The target is the UBX domain of Plant UBX domain-containing protein 1 from Arabidopsis thaliana.

Target sequence: SKLTKAVIRVRFPDNHTLEATFHPSEKIQGLIDLVKRVVAHPDVPFYLYTTPPKKQIKDFSQDFYSAGFVPGAIVYF

Starting antibody Fv, numbered sequentially along each chain: VH: EVQLVESGGGLVQPGGSLRLSCAASGFDFSLFVMNWVRQAPGKGLEWVGQIRSKPYSYTTHYAESVKGRFTISRDDSKNSLYLQMNSLKTEDTAVYYCARSSYHAPEYFYWGQGTTVTVSS VL: DIVMTQTPLSLSVTPGQPASISCKSSQSLLEYPGDAYLNWVLQKPGQSPQRLIYEVSKRDSGVPDRFSGSGSGTDFTLKISRVEAEDVGVYYCMQQSVKLTFGQGTKLEIK

Structure prediction before any mutation:
């Protein structure tokens, strides 16, 4: 592999940051599942997006490499 | 360590052509967006264009001042970025830098060393 | 298109004194101001540009702590708490997004 990890920083509106590391071939669903485990209200729908420009992350079956998130990405809650 | 080394600069007449290269080492070149930035004598920094990585389909983007005249390409197997400059004008005289960026990970930005292009009669 | 406007365009500073450079964007850069992808770049005489600050306020490796960045939305500031002779050069703010957008530059001189 040309790179061993995807380092994802999830930024919340209250300025908390969750940092998590994934293998580039893992599916984005793994990030969604992780966020669900740490939010106060896991039953409330949420989305993640990148910016700029603002673009909602919609394809959870895509891997981190194909999403352009290797070697890392900042995503927003 | 991370290195970006530009080459191919020189003196060329207006209307001429020149091809610049940027050799990358110390990182996985294929993962990154690559940019060309130039600086005319005594002037500020001006973005010329970029070529995106494979996840972004290698798409290119250009400043209006060079669109149609300049072409950015890359060869990931050679860790190399290229700038083909055609129909050169005296206004294109500048030091040309390559720069590494990552679309969503700003900590990976890195400046090259620069190569000088002079367009003069 | 975003325009980045720096003020002042030049500074003359006595060694040991503070300096402050402002960068104002024509549009808000991000919803989370701390993640504006706003950079500060220094170009010393005869050298290539070097990054000082990224993500508004994070110092790059090897950058002295007398350099600090701040700001949000449209207004960003680079401060040097105590200017030294080695700090001379031209400072640029740079917005890193789909493309790179630079301010006009601020020339810092010792006087």

All structures and binding outcomes here are computed predictions, and none has been checked by experiment.

The first mutant combines heavy-chain Tyr56→Asn with light-chain Ala36→Gly/Tyr37→Leu. In the starting design, Tyr56 hydrogen-bonds to the backbone of target Gly68, Tyr37 rests against target Pro52 and Ile74, and Ala36 makes no consistent contact. The predicted binding outlook is strongly negative, and the starting design remains the incumbent. No reliable pose emerges, so new contacts cannot be assigned. Removing two interface tyrosines is a plausible cause, although the edits cannot be separated.

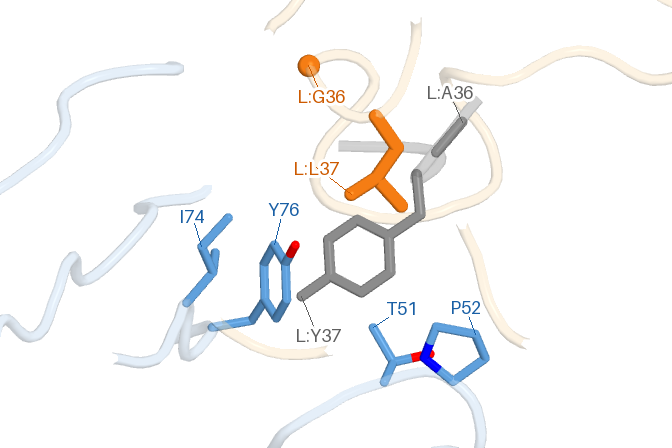
Light-chain Tyr37→Leu/Ala36→Gly near target Thr51, Pro52, Ile74 and Tyr76, with old side chains in gray, new ones in orange and target residues in blue. Each close-up shows one of several predicted models, with close polar atoms joined by dashes; the text counts only contacts that most of the models share.

The next mutant pairs heavy-chain Tyr56→Asn with light-chain Tyr32→Phe. Tyr56 engages target Gly68, while Tyr32 touches target Pro13 and Tyr76 and hydrogen-bonds to the Phe77 backbone. What the pair does, in the prediction, is reduce binding, and it is dropped. Asn56 has no stable partner, and Phe32 lies against target Tyr49 and Tyr76. Both hydrogen bonds are gone, and either loss may contribute.

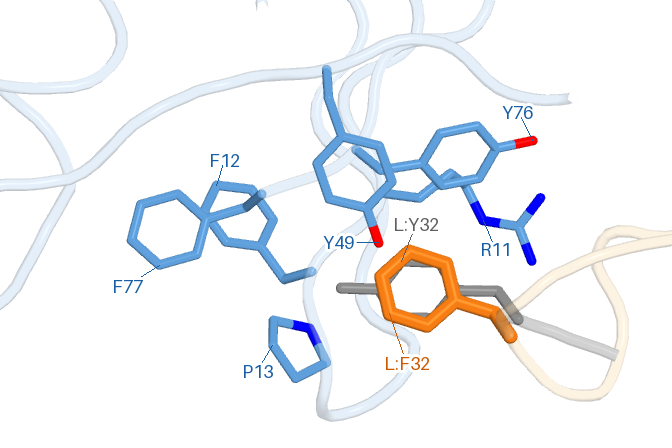
Light-chain Tyr32→Phe with target residues including Pro13, Tyr49, Tyr76 and Phe77.

Heavy-chain Ser102→Asn is tested with light-chain Pro33→Gly/Val98→Glu. Ser102 grazes target Pro71, Val98 grazes target Pro52 and Pro53, and Pro33 has no consistent contact. In this mutant, the modelled association is slightly stronger than in the incumbent, and all three edits are carried forward. The new contacts are faint: Asn102 with target Val70 to Gly72, Gly33 with target Thr51 and Tyr76, and Glu98 with the same prolines as before. They do not explain the gain.

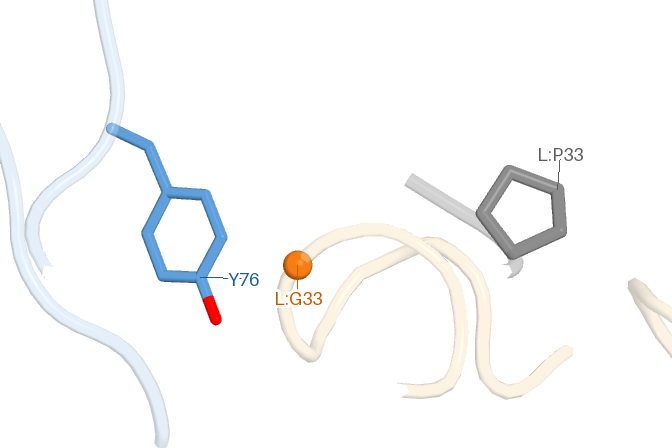
Light-chain Pro33→Gly near target Tyr76, with the old binder laid onto the new pose.

Light-chain Tyr37→Gln replaces a residue that now leans on target Pro52 and hydrogen-bonds to the Thr51 backbone. The computed effect is highly unfavorable for binding, and the incumbent stands. Gln37 holds no contact and the pose shifts, with heavy-chain Phe32, Pro55 and Tyr56 losing their interactions with target Pro71, Tyr65 and Gly68, respectively. The tyrosine probably helps set the orientation of the whole Fv, which a flexible amide fails to do.

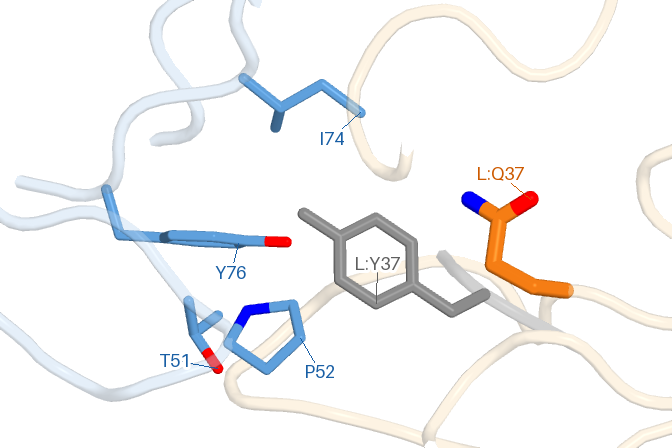
Light-chain Tyr37→Gln with target Thr51, Pro52, Ile74 and Tyr76.

Heavy-chain Pro106→Tyr alters a CDR-H3 residue that sits against target Ile74. Given this edit, predicted binding rises slightly, and the mutant becomes the incumbent. Tyr106 keeps that contact, while light-chain Tyr32 gains contact with target Phe12, Pro13 and Tyr76. The larger ring may cover the hydrophobic isoleucine better, or the benefit may come indirectly from the seating of the light chain.

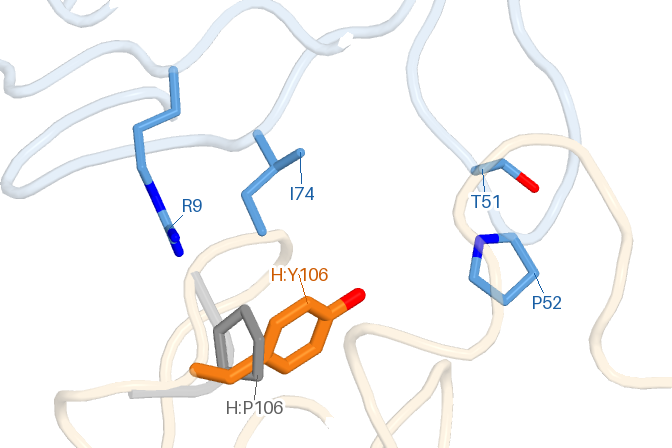
Heavy-chain Pro106→Tyr with target Arg9, Thr51, Pro52 and Ile74.

Heavy-chain Leu31→Asn/His104→Tyr changes two loops. Leu31 touches target Tyr65 and Val70; His104 touches target Thr50 and Ala73 and forms a backbone-to-backbone hydrogen bond with Ile74. The predicted outlook for binding is negative, and neither edit is kept. Asn31 retains only target Val70. Tyr104 preserves the histidine's contacts and adds target Phe69 and a hydrogen bond to Thr50, but heavy-chain Glu107 loses its salt bridge to target Arg9. That loss, or a polar amide on a hydrophobic patch, may outweigh the additions.

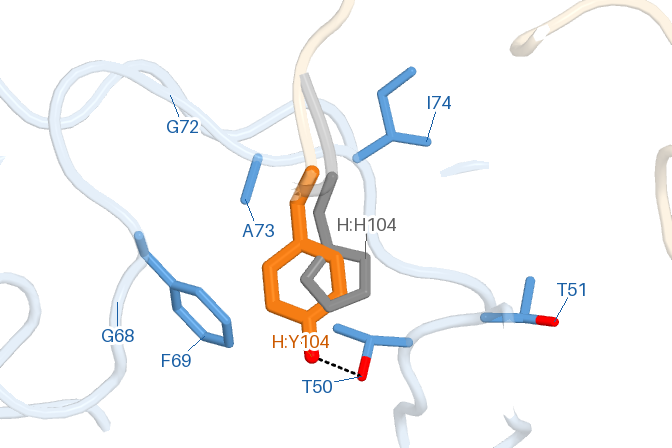
Heavy-chain His104→Tyr with target residues including Thr50, Phe69, Ala73 and Ile74.

Heavy-chain Tyr103→Ala trims a CDR-H3 ring that only brushes target Pro52 and Pro53. What this edit does, in essence, is boost predicted binding, and it joins the incumbent. Ala103 makes no consistent contact, so contacts alone do not account for the improvement. Possibly, removing a bulky, little-used ring lets the neighboring loop residues settle more easily against the target.

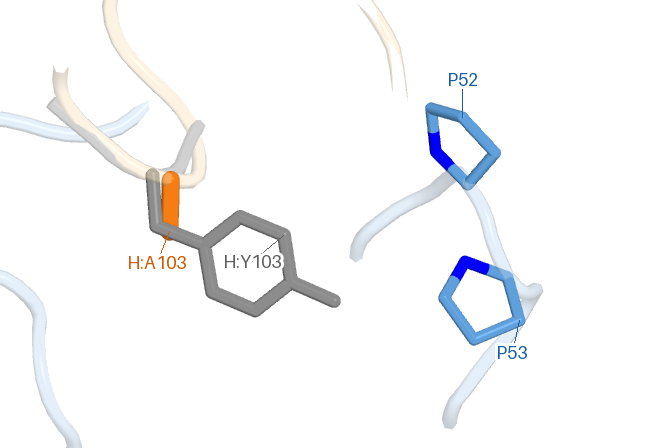
Heavy-chain Tyr103→Ala beside target Pro52 and Pro53.

Light-chain Glu98→Tyr replaces a CDR-L3 residue that by now rests on target Pro52 and Pro53. In this mutant, the association is expected to be about as strong as in the incumbent, which is retained. Tyr98 has no lasting contact, and light-chain Tyr37 trades target Pro52 for a hydrogen bond to target Tyr76. The glutamate's contacts appear dispensable, or are offset by the rearrangement.

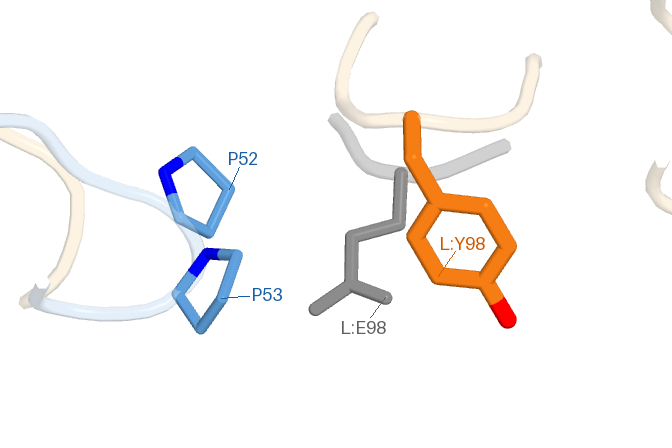
Light-chain Glu98→Tyr beside target Pro52 and Pro53.

Heavy-chain Tyr56→Leu substitutes the CDR-H2 ring that covers target Gly68 and hydrogen-bonds to its backbone. The predicted effect on binding is unfavorable, so tyrosine stays. Leu56 finds no stable partner, and neighboring heavy-chain Pro55 moves from target Gly68 to Ser66. Glycine leaves its backbone accessible to a flat ring with a hydroxyl group, a fit that neither leucine nor the earlier asparagine seems to reproduce.

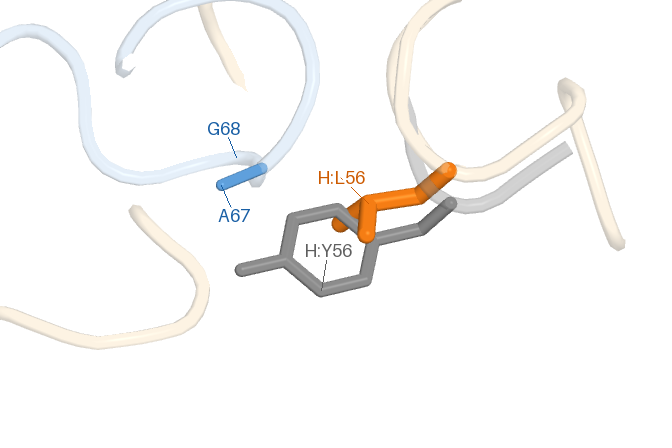
Heavy-chain Tyr56→Leu with target Ala67 and Gly68.

Heavy-chain Tyr108→Val changes the CDR-H3 residue lying against target Pro71. Given this edit, modelled binding drops sharply, and the mutant is set aside. The complex cannot be placed with confidence. Aromatic rings stack well on proline, and a short, branched valine probably cannot supply that surface or support the loop in the same way.

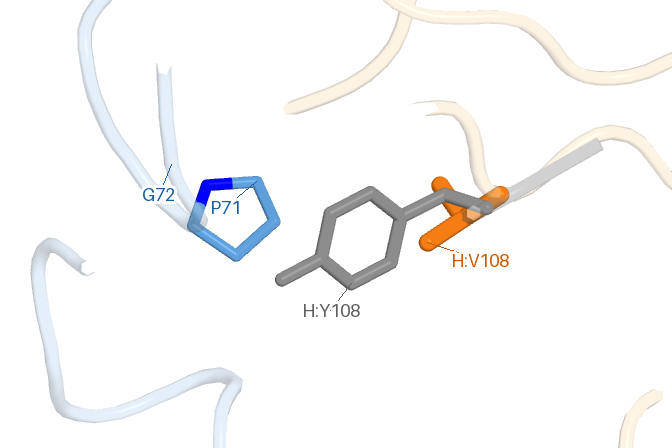
Heavy-chain Tyr108→Val with target Pro71 and Gly72.

Heavy-chain Asn102→Gln is paired with light-chain Glu98→Asp. Asn102 skims target Val70, Pro71 and Gly72, while Glu98 contacts target Pro52 and Pro53. The predicted binding outlook is neutral, and the incumbent is unchanged. The longer Gln102 hydrogen-bonds to the target Val70 backbone and meets Pro71, whereas the shorter Asp98 hardly reaches its prolines. The changes may cancel, or both positions may matter little.

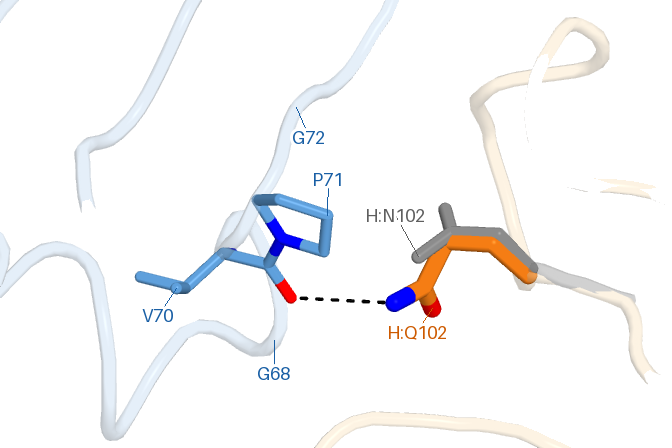
Heavy-chain Asn102→Gln with target Gly68, Val70, Pro71 and Gly72.

Heavy-chain Ala105→Ser adds a hydroxyl to the side chain resting on target Gly72. What it does, essentially, is leave predicted binding as it was, and alanine is retained. Ser105 hydrogen-bonds to the backbone of that glycine, as does heavy-chain Asn102. These bonds may do little more than repay the cost of taking polar groups out of water.

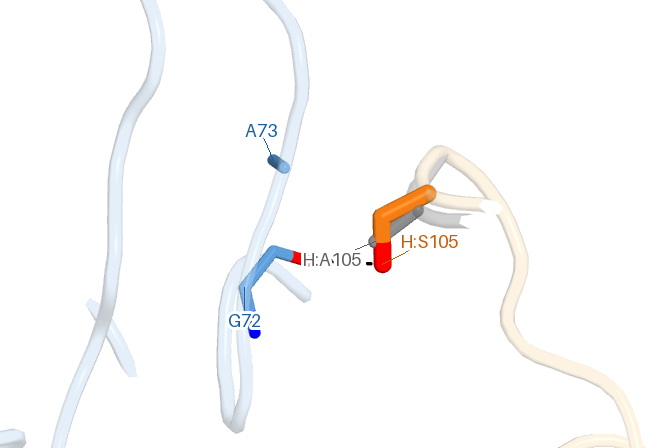
Heavy-chain Ala105→Ser with target Gly72 and Ala73.

Heavy-chain Asn102→Ser, a reversion, is combined with light-chain Glu98→Tyr. The asparagine lies at the edge of target Val70 to Gly72, and the glutamate against target Pro52 and Pro53. In this mutant, the computed association is about as strong as in the incumbent, and neither edit is adopted. Ser102 only grazes target Pro71 and Gly72, and Tyr98 target Pro52, which suggests that both positions are tolerant.

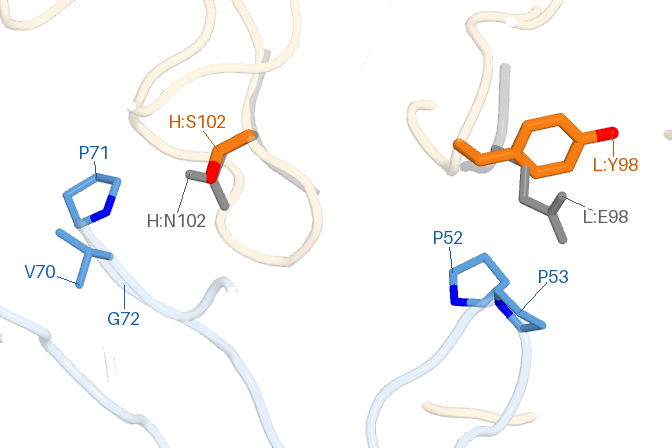
Heavy-chain Asn102→Ser and light-chain Glu98→Tyr with target Pro52, Pro53, Val70, Pro71 and Gly72.

Light-chain Tyr32→Leu removes a CDR-L1 ring that contacts target Arg11, Phe12, Pro13 and Tyr76 and hydrogen-bonds to the Phe77 backbone. The predicted effect is neutral for binding, and the incumbent stands. Leu32 gives up those partners for a backbone hydrogen bond with target Thr51, and the heavy chain gains contacts at target Ser1 and Leu3. The tyrosine thus seems replaceable, perhaps because the loop has another way to sit.

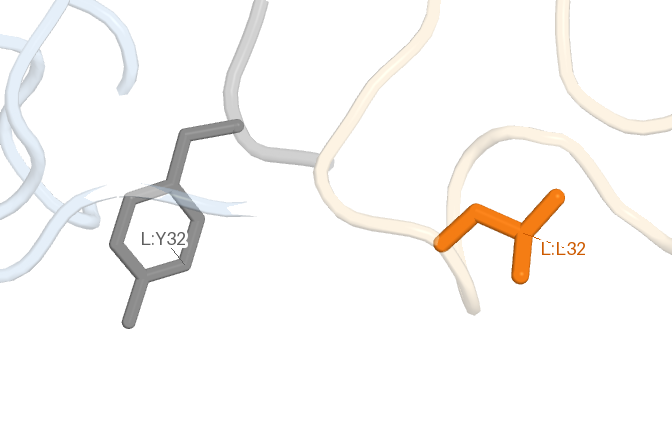
Light-chain Tyr32→Leu, with the old binder laid onto the new pose and no target residue close enough to be drawn.

Light-chain Tyr32→Asp/Glu98→Val replaces the same ring, which spans target Arg11 to Pro13, Tyr76 and Phe77, and restores the original valine beside target Pro52 and Pro53. Given these edits, predicted binding rises, and both are carried forward. Asp32 makes a backbone hydrogen bond with target Tyr49, hydrogen-bonds to target Thr51 and lies against target Lys54. Val98 only brushes target Pro52. Light-chain Asp35 gains a salt bridge to target Arg11 and a hydrogen bond to target Tyr76. A short acid plausibly suits the nearby hydroxyl and lysine, although neither edit is tested alone.

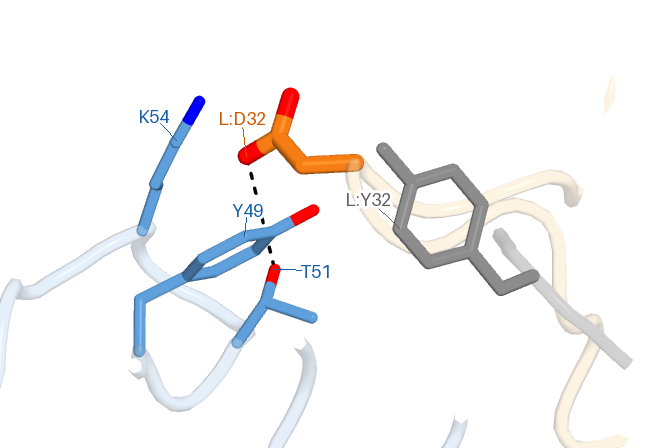
Light-chain Tyr32→Asp with target Tyr49, Thr51 and Lys54, the old binder laid onto the new pose.

Heavy-chain Tyr108→Met is tested with light-chain Glu55→Ala. Tyr108 rests on target Pro71, and Glu55, in CDR-L2, forms a salt bridge with target Arg9. The computed binding outlook is strongly negative, and the pair is discarded. No dependable pose is obtained. The result agrees with the earlier valine in suggesting a need for the ring at heavy-chain position 108, but losing the acid may also contribute.

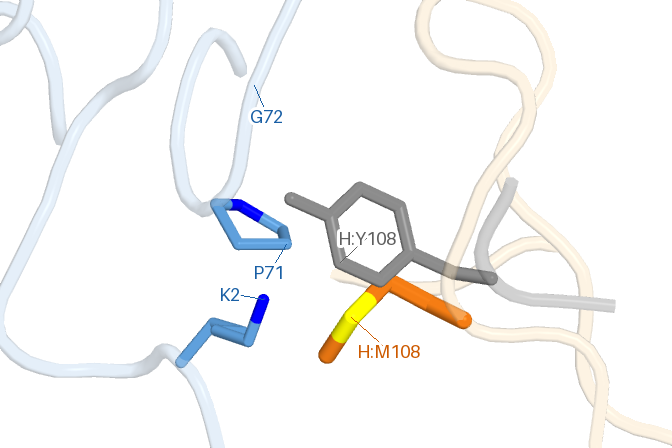
Heavy-chain Tyr108→Met with target Lys2, Pro71 and Gly72.

Heavy-chain Phe32→Tyr/Pro55→Leu alters a CDR-H1 ring touching target Pro71 and a CDR-H2 proline touching target Tyr65 and Gly68. What the pair does is greatly reduce predicted binding, and the incumbent is retained. Heavy-chain Tyr32 still meets target Pro71, but Leu55 only skims target Tyr65, Ser66 and Gly68. Heavy-chain Tyr56 loses its hold on target Gly68, and heavy-chain Leu31 leaves target Val70. The rigid proline may position Tyr56, though an effect of the added hydroxyl cannot be excluded.

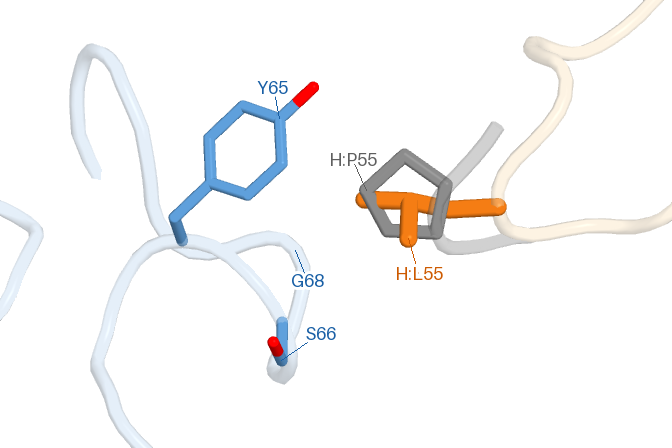
Heavy-chain Pro55→Leu with target Tyr65, Ser66 and Gly68.

Heavy-chain Ala105→Phe/Tyr106→Pro is combined with light-chain Asp32→Tyr. Ala105 touches target Gly72, Tyr106 target Ile74, and Asp32 target Tyr49, Thr51 and Lys54. In this mutant, the modelled association is about as strong as in the incumbent, and the edits are not kept. Phe105 spreads over target Val7, Arg9, Gly72 and Ala73, Pro106 stays on target Ile74, and light-chain Tyr32 makes only a backbone hydrogen bond with target Thr51. The phenylalanine may offset the two reversions, but its contribution is not isolated.

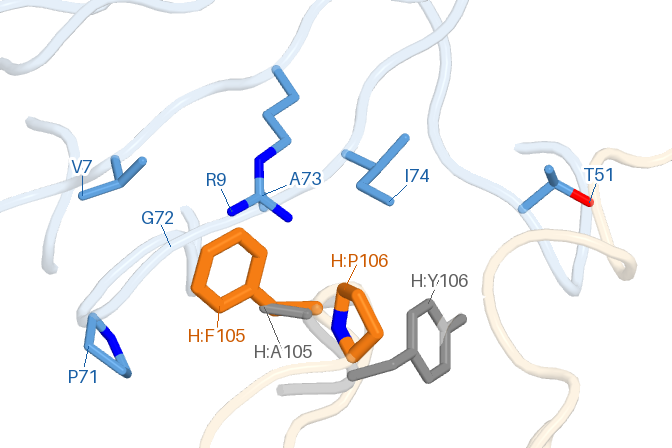
Heavy-chain Ala105→Phe/Tyr106→Pro with target residues including Val7, Arg9, Gly72, Ala73 and Ile74.

The best design overall carries heavy-chain Ser102→Asn/Tyr103→Ala/Pro106→Tyr and light-chain Tyr32→Asp/Pro33→Gly. It is predicted to bind far better than the starting design, and its interface is modelled with confidence.

Final sequence: VH: EVQLVESGGGLVQPGGSLRLSCAASGFDFSLFVMNWVRQAPGKGLEWVGQIRSKPYSYTTHYAESVKGRFTISRDDSKNSLYLQMNSLKTEDTAVYYCARSNAHAYEYFYWGQGTTVTVSS VL: DIVMTQTPLSLSVTPGQPASISCKSSQSLLEDGGDAYLNWVLQKPGQSPQRLIYEVSKRDSGVPDRFSGSGSGTDFTLKISRVEAEDVGVYYCMQQSVKLTFGQGTKLEIK

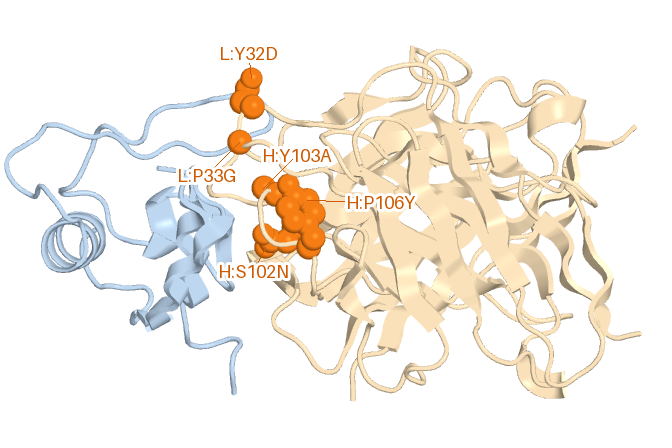
The whole final complex, with the target in pale blue, the binder in pale orange and side chains that differ from the start as orange spheres.

The predictions favor a binder that covers the target's Tyr65 to Ile74 stretch with aromatic and nonpolar heavy-chain residues. The clearest needs are Tyr108 against target Pro71 and Tyr56 at the target Gly68 backbone. Heavy-chain Leu31, Phe32, Pro55 and His104, whose backbone pairs with target Ile74, also seem worth keeping, although the evidence comes from paired edits. Within CDR-H3, a small alanine is favored over tyrosine at 103, and tyrosine is slightly favored over proline at 106.

On the light chain, the predictions favor keeping Tyr37, and the best design sets acids opposite the target's basic residues: Asp32 near Lys54, Asp35 at Arg11 and Glu55 at Arg9. The separate contributions of these acids are untested. Heavy-chain positions 102 and 105 and light-chain position 98 appear tolerant, and extra hydrogen bonds from the first two bring no predicted gain. The changes to avoid are non-aromatic replacements of heavy-chain Tyr56, heavy-chain Tyr108 or light-chain Tyr37, along with nearby edits that pull these rings off the target.